The starting design was a nanobody set against a largely helical face of its target, the gamma subunit of dissimilatory-type sulfite reductase. All structures and changes in binding described here were predicted by computation, not measured.

Target sequence: MATRTIAGKTVQVNDEGFMTNAAEWTREMAPELAQGEGIAELTPAHWKVIDFCRESASNLDGKSPTLRQITTGTGISTKELFALFPKGPAKKVAKISGLGKPEGCV

Starting nanobody: QLQLVESGGGLVQAGGSLRLSCTASGSTFYAGWFRQGPGKEREFVAYIFVRTGTTYYADSVKGRFTISRDNAKNTLYLQMNSLKSEDTAVYYCAATRFRGGDIYMVWGKGTRVTVSS

Modelled complex:
Amino acid sequence: MATRTIAGKTVQVNDEGFMTNAAEWTREMAPELAQGEGIAELTPAHWKVIDFCRESASNLDGKSPTLRQITTGTGISTKELFALFPKGPAKKVAKISGLGKPEGCV
Amino acid sequence: QLQLVESGGGLVQAGGSLRLSCTASGSTFYAGWFRQGPGKEREFVAYIFVRTGTTYYADSVKGRFTISRDNAKNTLYLQMNSLKSEDTAVYYCAATRFRGGDIYMVWGKGTRVTVSS
Repeated sequence: MATRTIAGKTVQVNDEGFMTNAAEWTREMAPELAQGEGIAELTPAHWKVIDFCRESASNLDGKSPTLRQITTGTGISTKELFALFPKGPAKKVAKISGLGKPEGCV
Repeated sequence: QLQLVESGGGLVQAGGSLRLSCTASGSTFYAGWFRQGPGKEREFVAYIFVRTGTTYYADSVKGRFTISRDNAKNTLYLQMNSLKSEDTAVYYCAATRFRGGDIYMVWGKGTRVTVSS
């Protein structure tokens, strides 16, 4: 278990880099977290997914939804999700959203 | 089991207004409206996020449609103003349910909106 400073606030992260307390996350942290995932700018399309994941997490034990859960719950296609979050959309969204690792994600 | 019941559809002249309602039989909440026009694929119209109240709209309806929710009545609304013939569709209410540790989207039966010239 470690700490990081994001947007001027200290937060707890696990060894894989996921935040362990979703309540520490603020919206202002997301752009900085996204840069760490190779995403230079968060558009309204990105924010739809981030907001969906944040709203879902309380019912998923603080974990972010899986790729299938995102497509099912938002109606956004897998192709579009990979365009928004290249190379592992579910994992990247979880980190950017300050949520736990999706179920079944390696 | 979560059930969603839409109402408020009908025939309306272009430029007119309608309000759609969707009543949920249980607690959920990522909720929104989708629509399917003749010969078209189902498309996103609007979402509302329960905890934050944050709303998102398809570009084609932005500024004309307003999504809202009455938490006490477990009811989702879509206020549709300045209706155009291209808004003709079956409108579906949809909401997220958590069951058995998983996310499912539950769909209503739909309510038909016809916008005449």

Numbering runs sequentially along each chain, without an antibody scheme. The binder's Tyr30, Phe49 and Ile103 gathered around target Phe52. To one side, binder Phe44 and Tyr56 lay against target Lys48, and Tyr56 hydrogen-bonded to target Asp51. Binder Tyr47 bonded to the target backbone at Gly73 and Thr74, while binder Phe98 covered target Ser56, Asn59 and Leu60. This design was the first baseline, and each candidate was built on the baseline of the moment.

## Candidate 1

Changing arginine 51 and isoleucine 103 both to asparagine ranked worse. The arginine had rested on target Glu55, and the isoleucine on target Phe52, Leu60, Pro65 and Gln69. No reliable pose emerged, perhaps because a short amide suited the isoleucine's mostly nonpolar patch poorly.

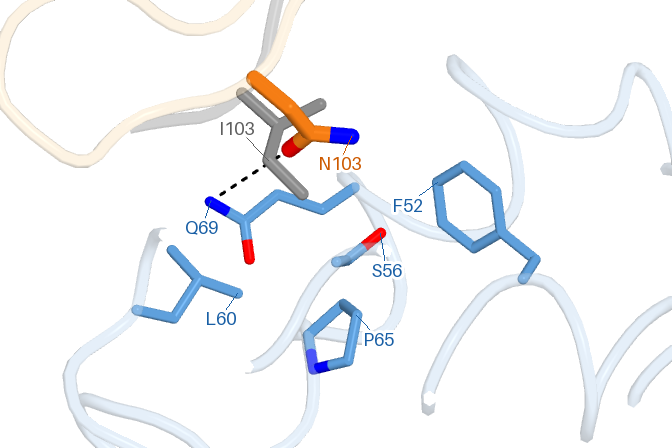
Isoleucine 103 to asparagine near target Phe52, Leu60 and Gln69, with the old side chain gray, the new one orange and target residues blue. The close-ups each come from a single predicted structure, whose polar contacts are dashed; some don't hold up in repeat predictions, and the text doesn't count them.

## Candidate 2

Tyrosine 30 to alanine was predicted to be helpful and entered the baseline. Position 30 gave up target Phe52, but binder Phe29 took over that contact. Binder Thr96 also reached target Gly73, while Ile103 left target Pro65. Removing the ring may have let its neighbors settle more comfortably.

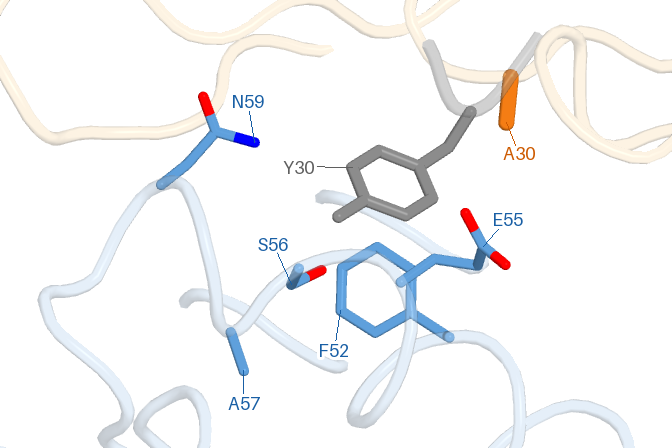
Tyrosine 30 to alanine beside target Phe52, Glu55 and Ser56.

## Candidate 3

Together, phenylalanine 49 to tyrosine, tyrosine 56 to leucine and tyrosine 104 to phenylalanine were computed to be unfavorable. Positions 49 and 56 both lost target Asp51, and Leu56, lacking a hydroxyl to bond with, retained only target Lys48. Position 104 had merely grazed the target. A new hydrogen bond from binder Thr52 to target Glu55 apparently did not compensate.

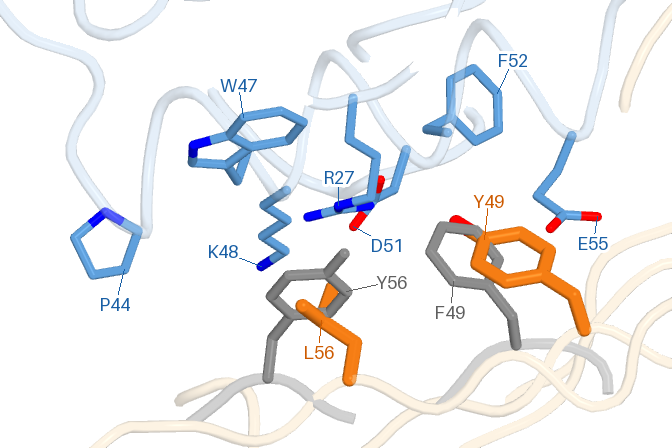
Phenylalanine 49 to tyrosine and tyrosine 56 to leucine near target Lys48, Asp51 and Phe52.

## Candidate 4

With phenylalanine 49 and isoleucine 103 both changed to asparagine, the design ranked far worse. Both hydrophobic side chains had lain against target Phe52, and the variant could not be placed with confidence. Amides were probably poor partners for that ring.

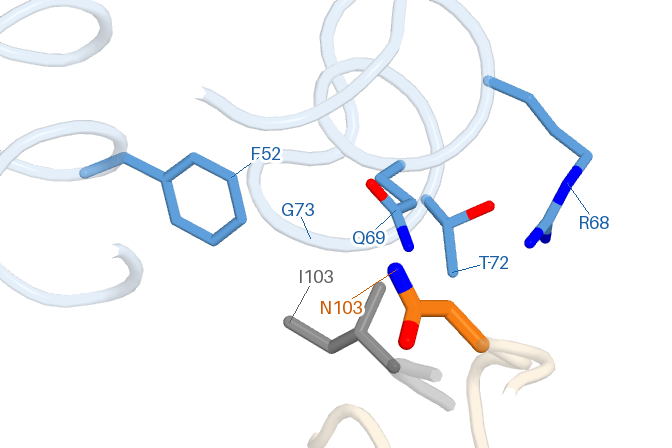
Isoleucine 103 to asparagine, overlaid on the baseline pose near target Phe52, Gln69 and Thr72.

## Candidate 5

Threonine 54 to arginine with methionine 105 to leucine ranked better, and both were carried forward. The threonine had skimmed target Asp51, whereas the arginine lay against target Arg27 despite their like charges. The leucine traded methionine's packing on target Gly73 for a light touch on Thr72. These contacts did not explain the gain.

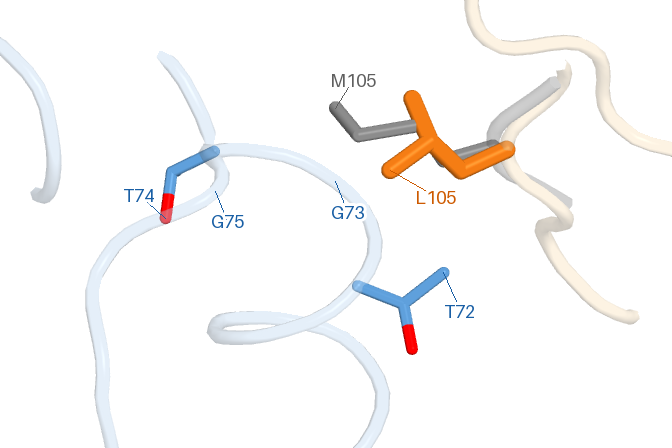
Methionine 105 to leucine beside target Thr72 and Gly73.

## Candidate 6

Pairing threonine 52 to valine with isoleucine 103 to tryptophan was predicted to be harmful. The valine pressed closer to target Glu55, the tryptophan added target Ser56, and binder Arg54 gained a salt bridge to target Asp51. However, binder Phe98 left target Leu60, and binder Asp102 lost its hydrogen bond to target Gln69. The bulky indole may have disturbed its own loop.

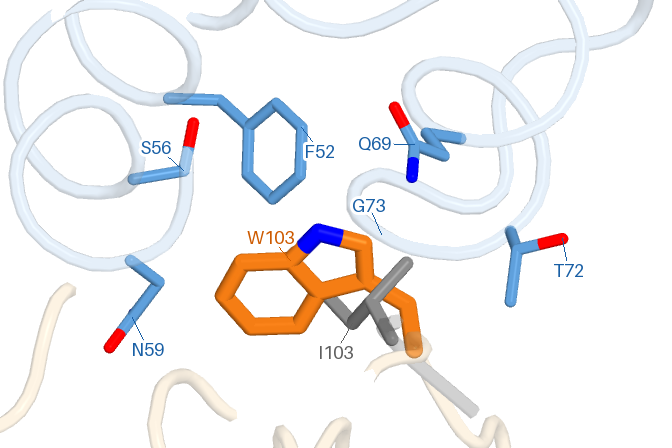
Isoleucine 103 to tryptophan among target Phe52, Ser56 and Gln69.

## Candidate 7

Tyrosine 47 to asparagine plus phenylalanine 49 to lysine was computed to be highly unfavorable. The tyrosine had linked target Lys48 and Gly73, and the phenylalanine had covered target Asp51, Phe52 and Glu55. Although lysine might seem suited to those acids, no convincing complex resulted, suggesting that charge could not replace the lost packing.

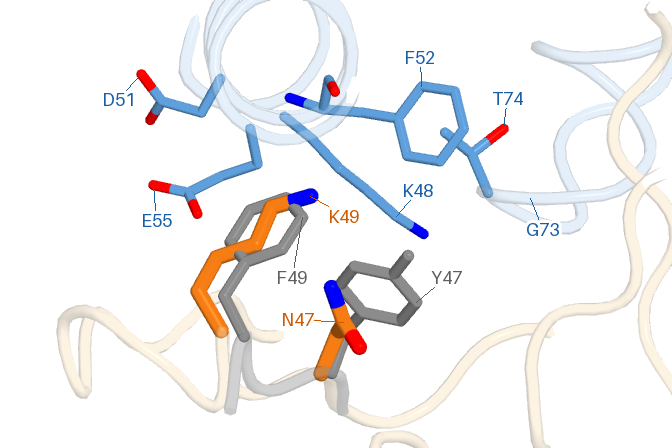
Phenylalanine 49 to lysine and tyrosine 47 to asparagine, overlaid on the baseline pose near target Lys48, Phe52 and Gly73.

## Candidate 8

The combination of tyrosine 47 to tryptophan, tyrosine 56 to alanine and isoleucine 103 to tryptophan ranked worse. Binder Trp103 spread across more of the target, and binder Thr52 and Arg54 gained contacts. Yet position 47 lost its hydrogen bond to target Gly73, Ala56 had no lasting contact, and binder Phe98 and Asp102 suffered the same losses as in candidate 6. Broader packing seemingly could not repay the missing hydrogen bonds.

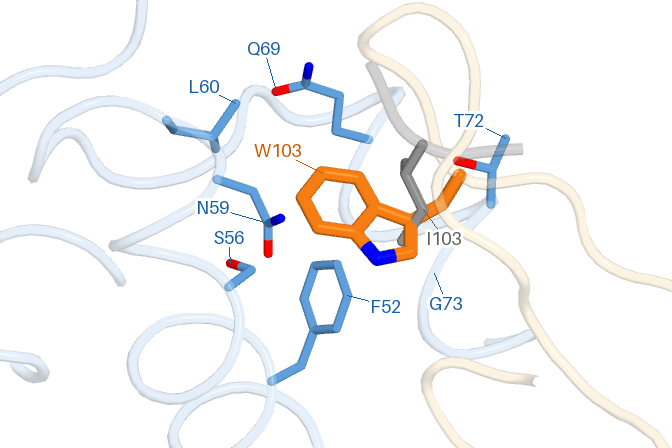
Isoleucine 103 to tryptophan with target Phe52, Asn59, Leu60 and Gln69.

## Candidate 9

Phenylalanine 49 to leucine, arginine 51 to lysine and threonine 52 to serine together ranked far better and became the baseline. The leucine kept the ring's contacts with target Asp51, Phe52 and Glu55, so aromaticity appeared unnecessary. The arginine's salt bridge to target Glu55 disappeared, but the serine hydrogen-bonded to that carboxylate. Binder Tyr47 gained packing on target Gly73, as did binder Arg54 on target Asp51. Smaller side chains may have allowed a closer fit, though no single substitution could be credited.

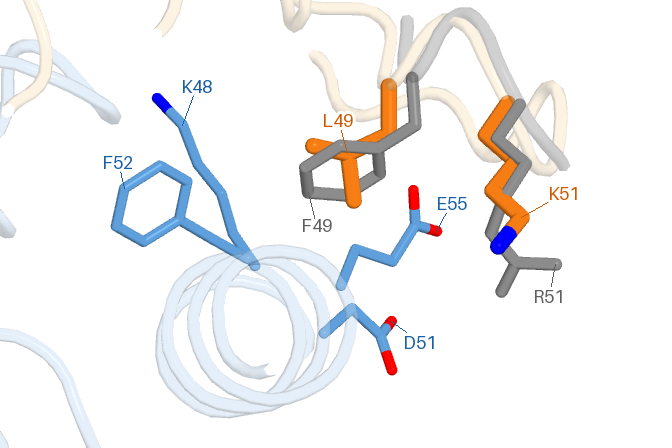
Phenylalanine 49 to leucine and arginine 51 to lysine near target Asp51, Phe52 and Glu55.

## Candidate 10

Phenylalanine 29 to leucine with arginine 97 to tyrosine was predicted to be harmless but no real help, so the baseline stayed. The phenylalanine had covered target Phe52, Glu55 and Ser56, while the leucine only brushed Ser56 and Asn59. New backbone hydrogen bonds from binder Lys51 and Ser52 to target Glu55 may have offset lost packing. Position 97 made no steady contact in either form.

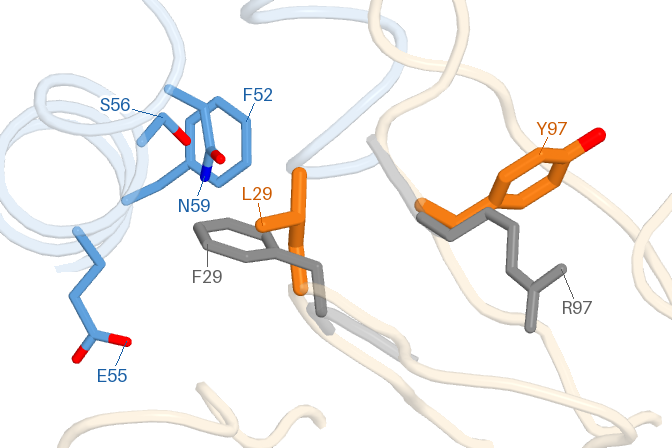
Phenylalanine 29 to leucine and arginine 97 to tyrosine with target Phe52, Glu55 and Ser56.

## Candidate 11

On its own, leucine 49 to asparagine ranked far worse. The leucine had sat on target Asp51, Phe52 and Glu55, and its replacement left no dependable pose. Because the two side chains are similar in size, this pointed to a need for nonpolar surface, even between two acids.

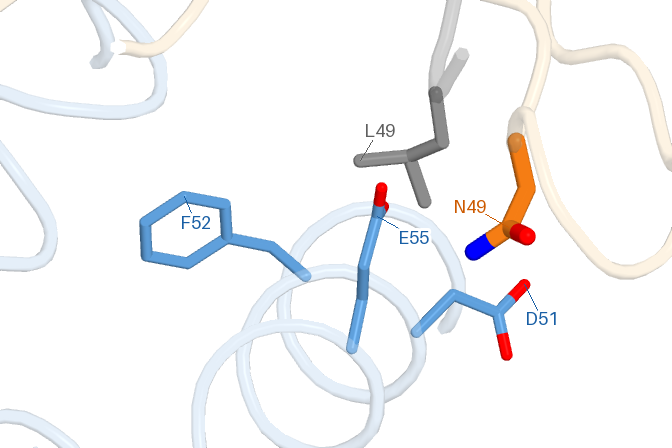
Leucine 49 to asparagine facing target Asp51, Phe52 and Glu55.

## Candidate 12

Tyrosine 47 to aspartate, tyrosine 56 to glutamine and leucine 105 to asparagine were jointly predicted to be very harmful. Both tyrosines had flanked target Lys48 while hydrogen-bonding to the target, and the leucine had been peripheral. Losing the rings was the likelier reason that the pose became uncertain.

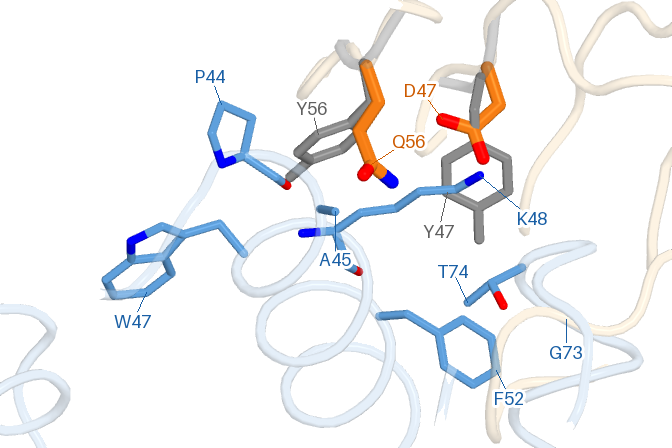
Tyrosine 56 to glutamine and tyrosine 47 to aspartate, overlaid on the baseline pose near target Trp47, Lys48 and Gly73.

## Candidate 13

Phenylalanine 29 to leucine, now with threonine 96 to valine, ranked about the same and was not kept. Valine met target Gly73 as threonine had, suggesting that the hydroxyl was dispensable. Leu29 again made only glancing contact and binder Phe98 and Ile103 lost some packing, perhaps balanced by new hydrogen bonds between binder Lys51 and target Glu55.

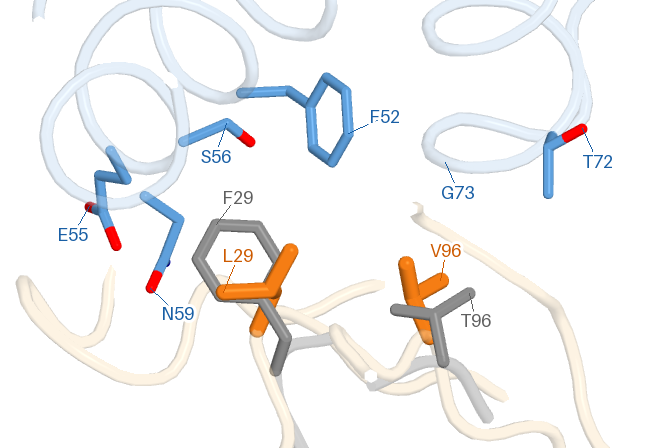
Phenylalanine 29 to leucine and threonine 96 to valine with target Phe52, Ser56 and Gly73.

## Candidate 14

Changing serine 52 to glutamate, arginine 54 to aspartate and threonine 96 to tyrosine was computed to be strongly unfavorable. The original residues had met target Glu55, Asp51 and Gly73, respectively. Acids facing acids, or a large ring crowding the glycine, could explain why no clear binding mode was found.

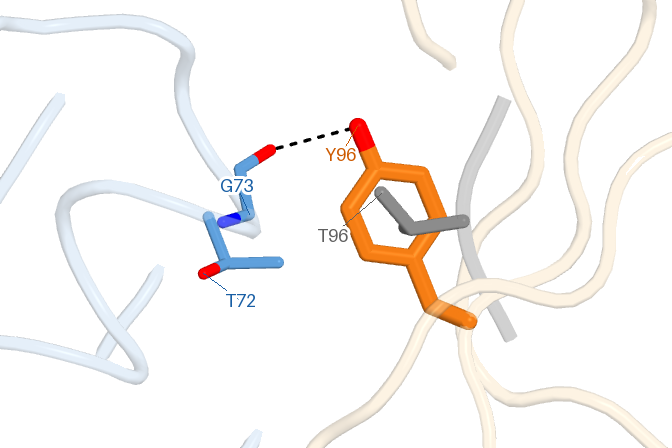
Threonine 96 to tyrosine beside target Thr72 and Gly73.

## Candidate 15

The single substitution of tyrosine 47 to glutamine ranked far worse. The tyrosine had nestled against target Lys48, Gly73 and Thr74 while bonding to the Gly73 backbone. Glutamine can also donate a hydrogen bond, so the absence of a trustworthy pose suggested that the ring's reach and rigid surface mattered.

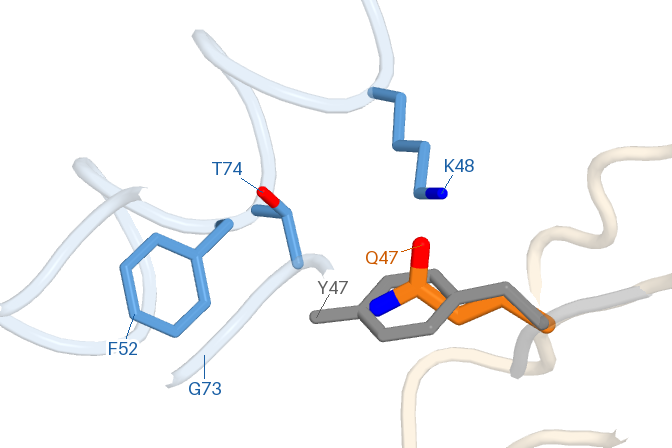
Tyrosine 47 to glutamine, overlaid on the baseline pose near target Lys48, Gly73 and Thr74.

## Candidate 16

Leucine 49 to arginine, aspartate 102 to glutamine and leucine 105 to histidine were predicted to be severely harmful as a set. The aspartate had bonded to target Gln69, and Leu105 had grazed target Thr72. The complex was left ill-defined, plausibly because a long, charged side chain had replaced the leucine on target Phe52.

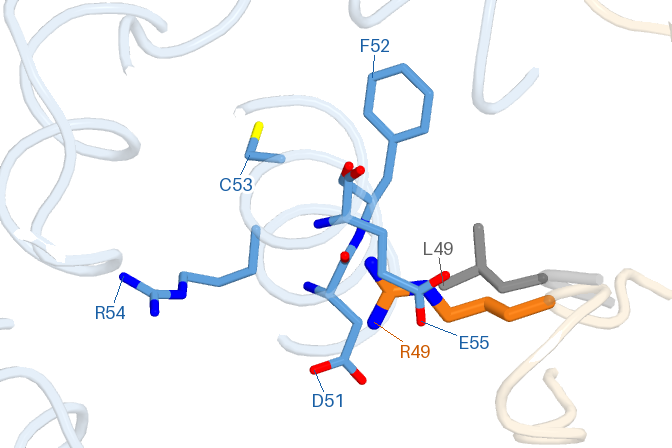
Leucine 49 to arginine, overlaid on the baseline pose near target Asp51, Phe52 and Glu55.

## Candidate 17

Leucine 49 to alanine with phenylalanine 98 to tyrosine ranked far worse. No credible pose remained. Alanine may have been too small to reach target Phe52, or the added hydroxyl may have fitted poorly where the phenylalanine had covered target Ser56, Asn59 and Leu60.

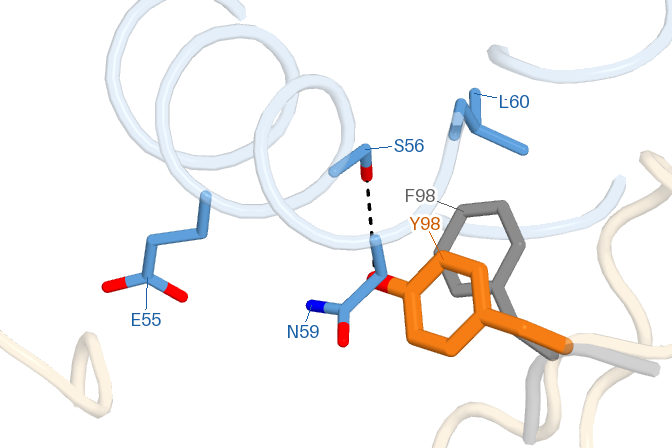
Phenylalanine 98 to tyrosine beside target Ser56, Asn59 and Leu60.

## The design and the target's preferences

Candidate 9 was the best overall, ranking far better than the start, with a confidently predicted interface. Its substitutions had introduced Ala30, Leu49, Lys51, Ser52, Arg54 and Leu105.

Final nanobody: QLQLVESGGGLVQAGGSLRLSCTASGSTFAAGWFRQGPGKEREFVAYILVKSGRTYYADSVKGRFTISRDNAKNTLYLQMNSLKSEDTAVYYCAATRFRGGDIYLVWGKGTRVTVSS

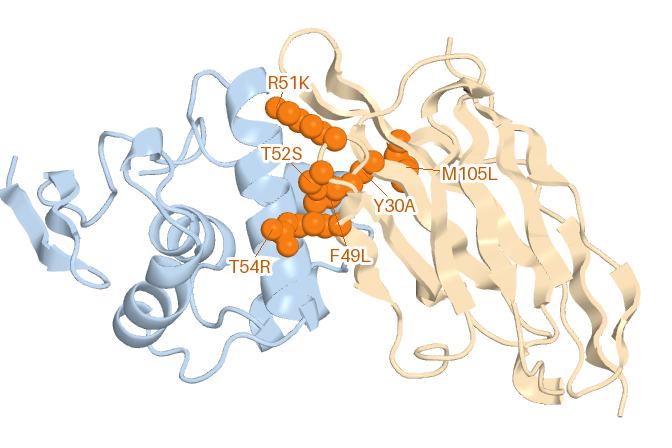
The final complex, with the target pale blue, the binder pale orange and side chains that differ from the start as orange spheres.

The predictions most clearly favored tyrosine at binder position 47, bridging target Lys48 and the Gly73 backbone, and a sizable hydrophobic residue such as leucine at 49, against target Phe52. Combined substitutions gave less direct support for binder Tyr56 bonding to target Asp51, Ser52 to target Glu55 and Asp102 to target Gln69, and for hydrophobic packing by binder Phe98 and Ile103. Alanine was preferred to tyrosine at binder position 30, while 29, 96 and 97 tolerated the changes tried.

The predictions argued against amides or charges at binder positions 47 and 49. With less certainty, they also disfavored removing the ring at 56, placing asparagine or tryptophan at 103, and setting acids opposite target Asp51 and Glu55.